A binder for the TyrR-like helix-turn-helix domain-containing protein from Halomonas faces a problem of mixed chemistry. The site spans helices and loops in which acidic and basic side chains lie close together, with few nonpolar residues among them, so a charge that suits one neighbor may repel the next.

Target sequence: MPSGSPAPLVAPLAPEENLKQYLERLECEALQALCHTLPSTYAIAKRLGISQSSVVRRLQRYGIKVTK

Starting nanobody (VHH): EVQLLESGGGLVQAGDSLRLSCAASGRTSRIFAMGWFRQAPGKEREFVAAIALRNDNTYYADSVKGRFTISRDNAKNTVYLQMNSLKPEDTAIYYCAAGLSPVVELYYKAEEYKYWGQGTQVTVSS

All structures and binding outcomes here are computed predictions, and none has been measured experimentally. Residues are numbered sequentially along each chain, without an antibody numbering scheme. Substitutions are always in the binder, and each variant is compared with the parent, the best design up to that point.

R30E reverses a CDR1 charge lying against target A14, E16 and R25, while K114R alters a CDR3 lysine hydrogen-bonded to the target's E16 backbone. The pair is predicted to weaken binding. R114 forms a salt bridge with target E16, but E30 only grazes the target, and binder R27 and E112 lose their salt bridges. Glutamate may be poorly suited beside this acidic loop.

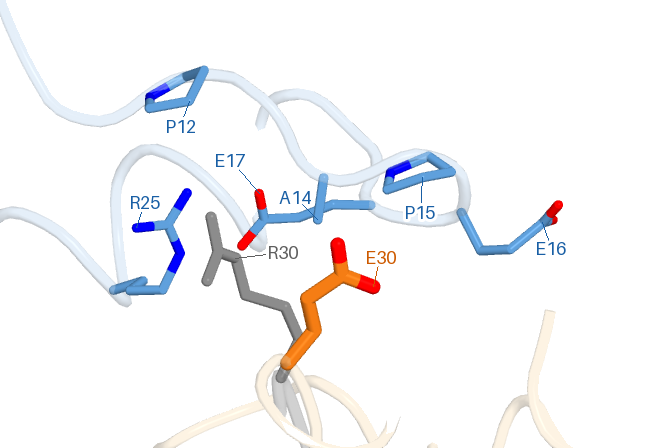
R30E near target A14, E16 and R25, with the old side chain gray, the new one orange and target residues blue. Each close-up shows one of several predicted models, with close polar atoms joined by dashes; some don't hold up in repeat predictions, and the text doesn't count them.

N57Y in CDR2 and K114N replace residues that hydrogen-bond to the target backbone at G63 and E16, respectively. The predicted effect is neutral. Y57 makes no lasting contact, whereas N114 keeps the backbone bond and adds one to target Q21, so gains may offset losses.

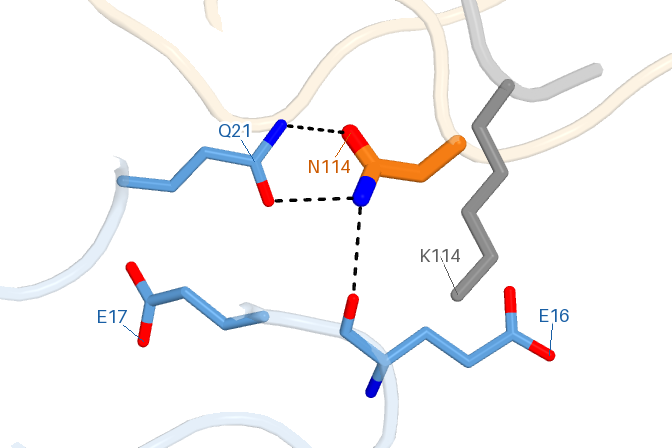
K114N beside target E16, E17 and Q21.

In CDR3, L100R replaces a leucine resting on target E16 and Q21, and P102V a proline seated against target E24, C28 and Y62. Together they are predicted to be harmless. R100 makes only glancing contact, while V102 retains the proline's partners, probably because it is similarly compact. Binder S101 loses its hydrogen bond without evident net cost.

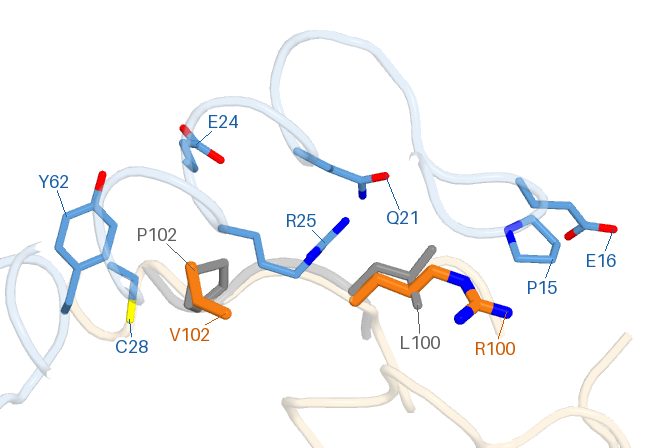
P102V and L100R with target E16, Q21, E24, C28 and Y62.

N57S shortens the residue bonded to the target's G63 backbone, and S101K lengthens the one bonded to target E24. This variant is predicted to diminish binding, and it cannot be placed reliably. Although lysine complements glutamate in charge, position 101 may lack room for it.

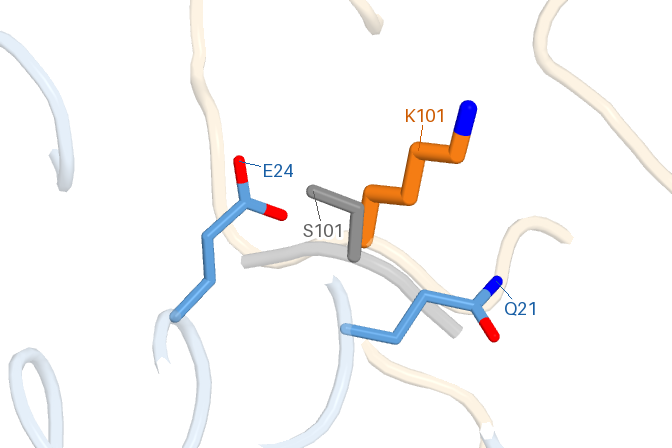
S101K near target Q21 and E24.

F32Y adds a hydroxyl to a CDR1 ring lying on target R25, and R54F replaces a CDR2 arginine that brushes target C28, E29 and Q32. Predicted binding is essentially unchanged. Y32 hydrogen-bonds to target E29 and F54 rests on target C28 and Q32, but the loss of salt bridges from binder R27 and E112 may cancel these gains.

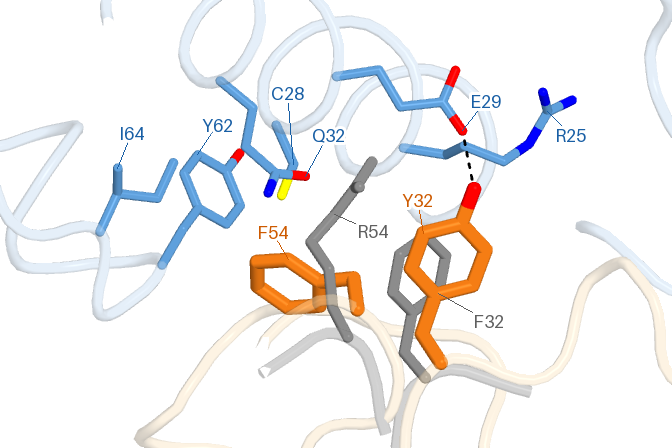
R54F and F32Y with target R25, C28, E29 and Q32.

R30L removes the arginine beside target A14, E16 and R25. It comes with V104G, at a CDR3 valine that contacts target R61 and Y62 and pairs backbone to backbone with the former. The combination is predicted to be strongly deleterious. No dependable arrangement emerges, perhaps because glycine loosens the paired backbone while leucine sacrifices polar reach.

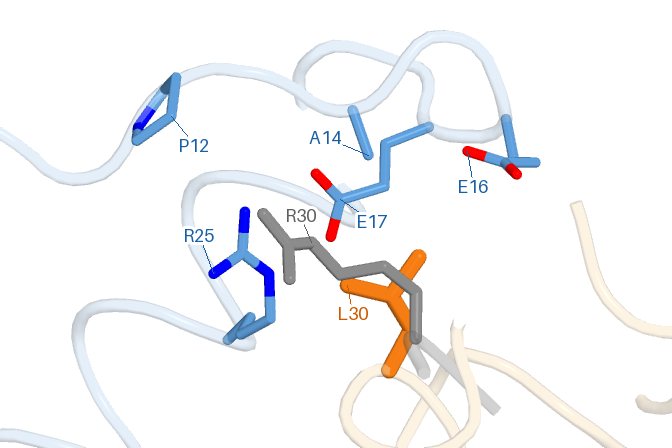
R30L near target A14, E16, E17 and R25.

R27Y replaces a CDR1 arginine that touches target P15 and forms a salt bridge with E16, while L106Q alters a CDR3 leucine skimming target K20 and E24. These substitutions are predicted to be neutral. Y27 disengages and Q106 remains marginal, suggesting that both positions are peripheral.

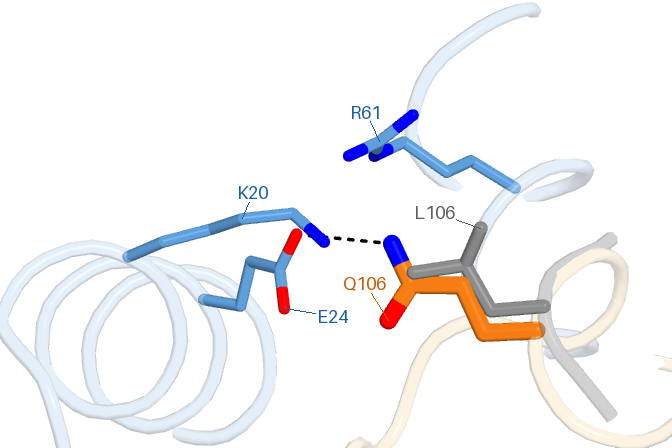
L106Q beside target K20, E24 and R61.

R54S shortens the arginine lightly touching target C28, E29 and Q32, and P102L enlarges the residue against target E24, C28 and Y62. A harmful effect is predicted. S54 has no steady partner, L102 exchanges target E24 for R25, and binder S101 loses its hydrogen bond. Leucine may be too bulky to sit as proline does.

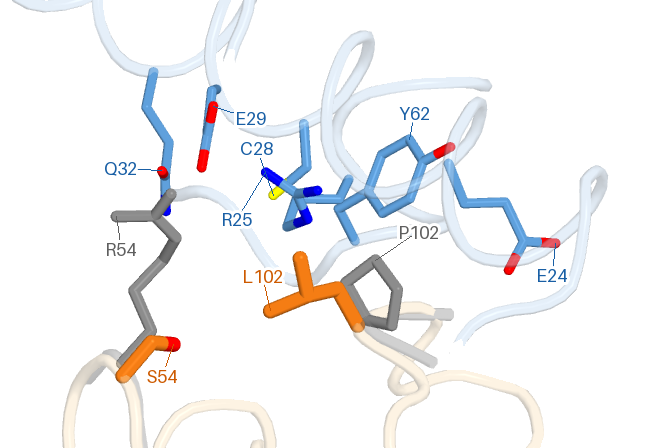
P102L and R54S with target E24, R25, C28 and Y62.

F32D and P102D introduce carboxylates where phenylalanine meets target R25 and proline meets target E24, C28 and Y62. They are predicted to weaken binding greatly, leaving the complex poorly defined. Lost nonpolar packing and repulsion from target E24 are plausible causes.

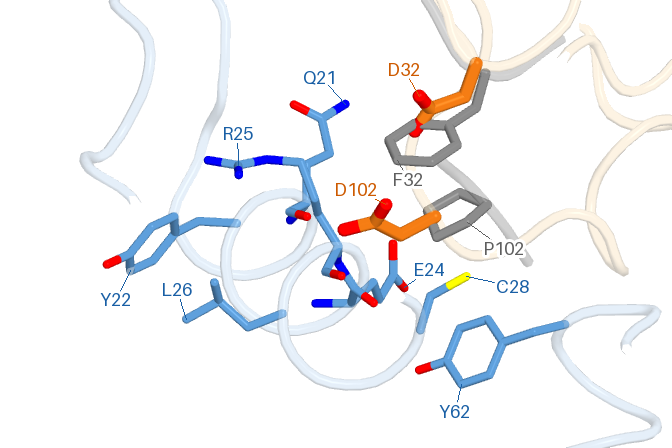
P102D and F32D overlaid on the parent's pose, near target E24, R25, C28 and Y62.

V103W and V104I enlarge adjacent valines that both contact target R61 and Y62, with the first also reaching E24. The variant is predicted to be deleterious. I104 preserves the valine's interactions, but W103 retains only target R61, which suggests that the indole fits poorly.

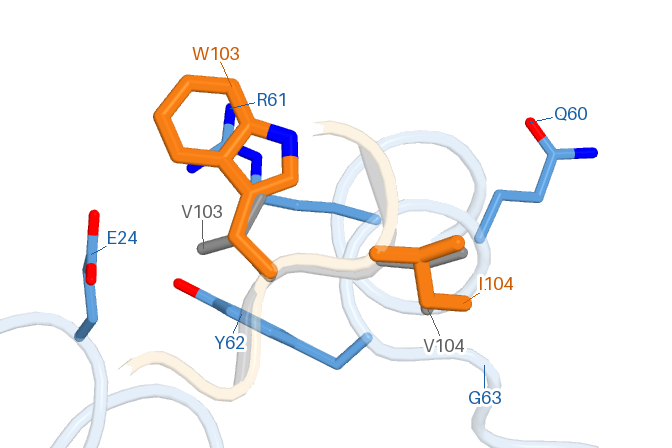
V104I and V103W with target E24, R61 and Y62.

S101W replaces the serine bonded to target E24, and L106I reshapes the leucine at the fringe of target K20 and E24. Binding is predicted to diminish sharply. The new contacts are uncertain, although crowding by tryptophan would be a reasonable explanation.

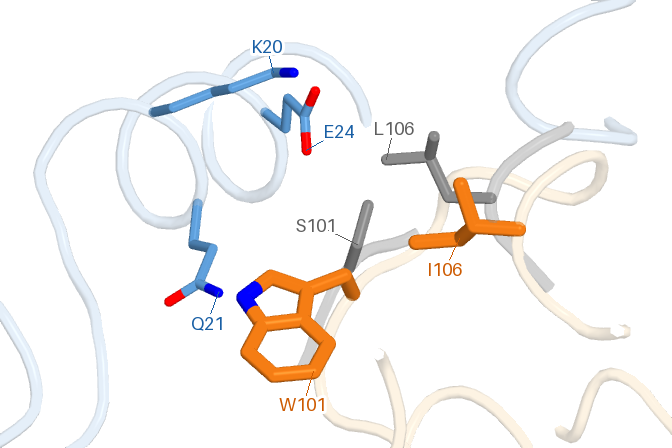
S101W and L106I near target K20, Q21 and E24.

R54D reverses the charge that brushes target C28, E29 and Q32, while L100I moves the branch point of the side chain on target E16 and Q21. The pair is predicted to be very harmful, and no trustworthy binding geometry results. Aspartate could be repelled by target E29, though isoleucine may also contribute.

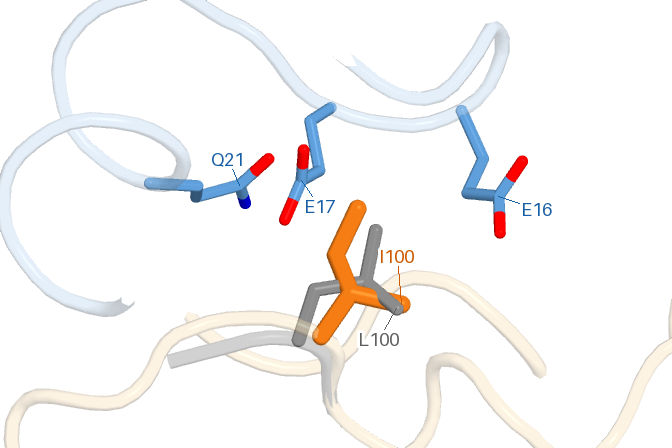
L100I overlaid on the parent's pose, beside target E16, E17 and Q21.

V103A trims the valine against target E24, R61 and Y62, and V104T makes its neighbor on R61 and Y62 more polar. This is predicted to weaken binding. The binder's placement becomes uncertain, possibly because less nonpolar surface covers the target's tyrosine.

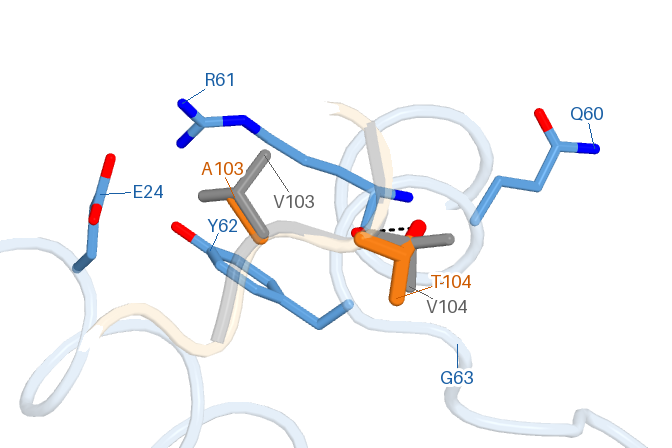
V104T and V103A near target E24, R61 and Y62.

V103A, again at the valine touching target E24, R61 and Y62, is now paired with K114R, at the lysine bonded to the target's E16 backbone. The predicted effect is deleterious. R114 keeps that bond, but A103 reaches only target R61. Alanine seems too small, although both substitutions have appeared only in unfavorable pairs and neither is isolated.

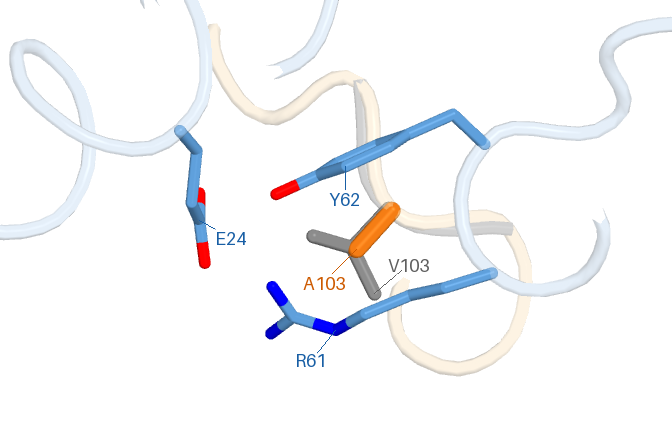
V103A with target E24, R61 and Y62.

F32Q replaces the ring on target R25, and N55Q extends a CDR2 amide bonded to the target's G63 backbone. The pair is predicted to boost binding and becomes the parent. Binder Q32 only skims target R25, while Q55 bonds to the backbone of target Y62. Binder R30, R54 and P102 gain contacts with target P12, E29 and R25, respectively, so the benefit may reflect better overall seating.

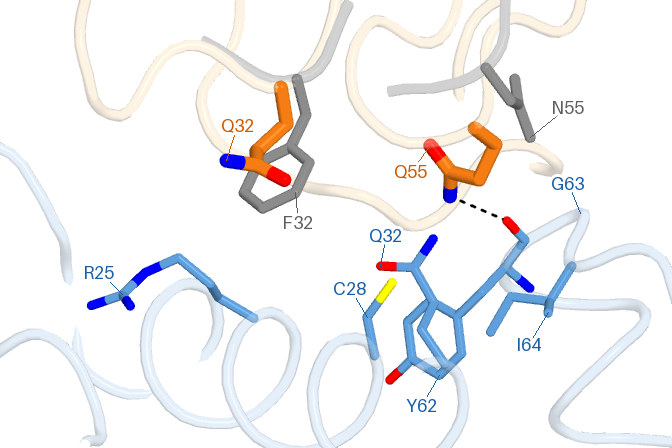
N55Q and F32Q with target R25, C28, Y62 and G63.

V104K replaces a valine that now rests on target Y62 and G63 and pairs with the R61 backbone, while Y107F alters a CDR3 residue with no stable target contact. The variant is predicted to be beneficial, and both substitutions are carried forward. K104 keeps the backbone pairing and adds a hydrogen bond to the target's Q60 backbone, and binder R30 gains a salt bridge with target E17. Lysine may suit the exposed carbonyls at this helix end, though F107, still without a contact, could act indirectly.

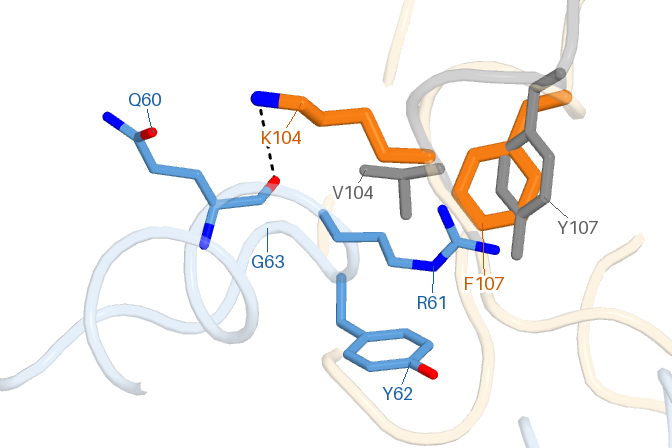
V104K and Y107F with target Q60, R61, Y62 and G63.

S101H replaces the serine bonded to target E24, and K104Q the lysine bonded to the backbone of target Q60 and R61. They are predicted to diminish binding severely. With no reliable structure to inspect, crowding at 101 and loss of charge at 104 both remain possible reasons.

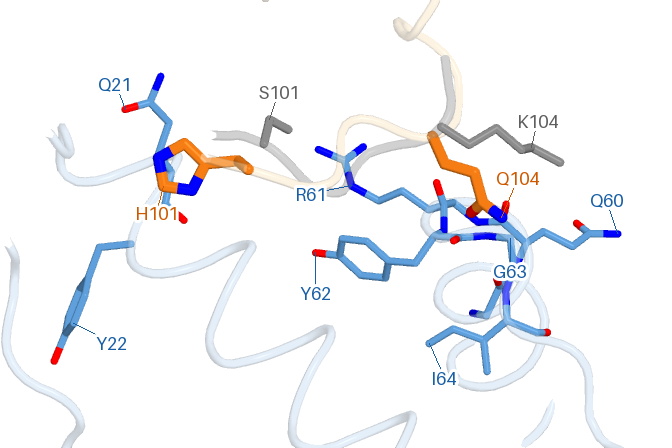
S101H and K104Q overlaid on the parent's pose, near target Q21, Q60, R61 and Y62.

S101N and K104E alter the same partners of target E24, Q60 and R61. A strongly harmful effect is predicted, and the binding mode is unresolved. A carboxylate would be expected to disfavor the helix-end carbonyls, and even asparagine may be too large at 101.

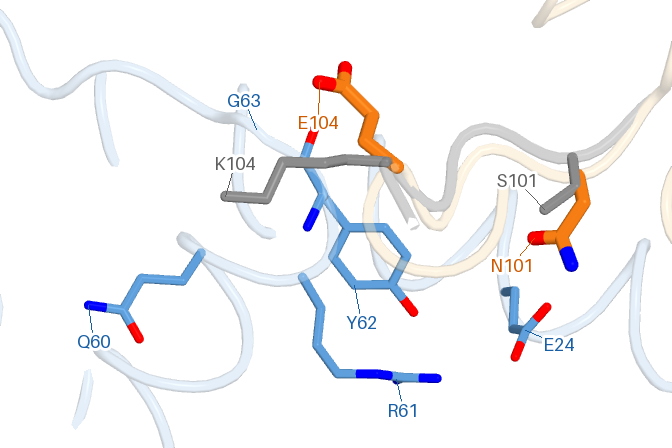
K104E and S101N near target E24, Q60 and R61.

Q55H replaces the glutamine that touches target C28 and bonds to the Y62 backbone, while Y115D replaces a CDR3 tyrosine grazing target E16. The pair is predicted to weaken binding markedly. H55 keeps the bond and lies against target Q32, G63 and I64, and D115 has no persistent partner. These contacts do not explain the decline.

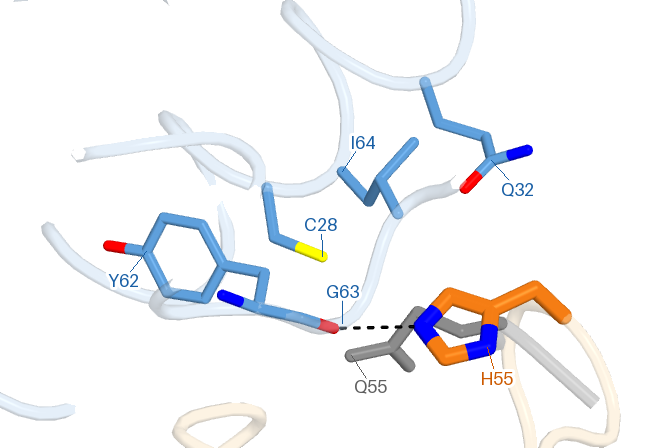
Q55H with target C28, Q32, Y62, G63 and I64.

The best design overall carries F32Q, N55Q, V104K and Y107F. It is predicted to bind far better than the starting nanobody, with moderate confidence in the modelled interface.

Final sequence: EVQLLESGGGLVQAGDSLRLSCAASGRTSRIQAMGWFRQAPGKEREFVAAIALRQDNTYYADSVKGRFTISRDNAKNTVYLQMNSLKPEDTAIYYCAAGLSPVKELFYKAEEYKYWGQGTQVTVSS

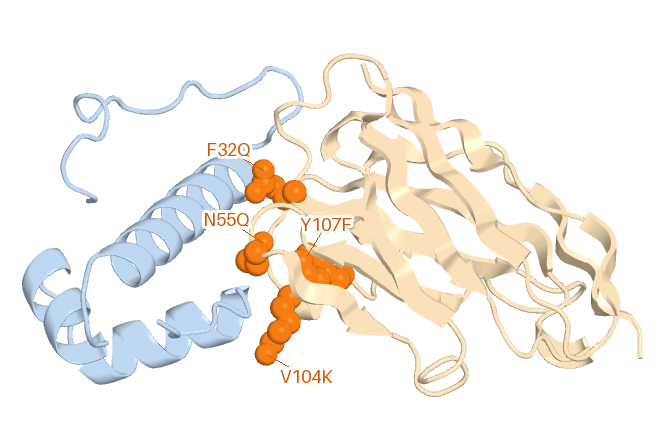
The final complex, with the target pale blue, the binder pale orange and side chains that differ from the start as orange spheres.

The predictions favor an interface carried by binder positions 101 to 104: a small serine beside target E24, compact nonpolar residues at 102 (proline or valine) and 103 (valine) against target Y62, and lysine at 104 engaging the backbone of target Q60 and R61. Around this core, they favor binder R30 at the acidic loop, and glutamines at binder positions 32 and 55, the latter reaching the target's Y62 backbone. Binder position 27 appears more tolerant.

They disfavor enlarging binder residue 101, placing tryptophan or alanine at 103 or glycine at 104, and introducing acidic residues at 30, 32, 54, 102, 104 or 115. Because every variant combines two substitutions, each preference for a single position remains an inference.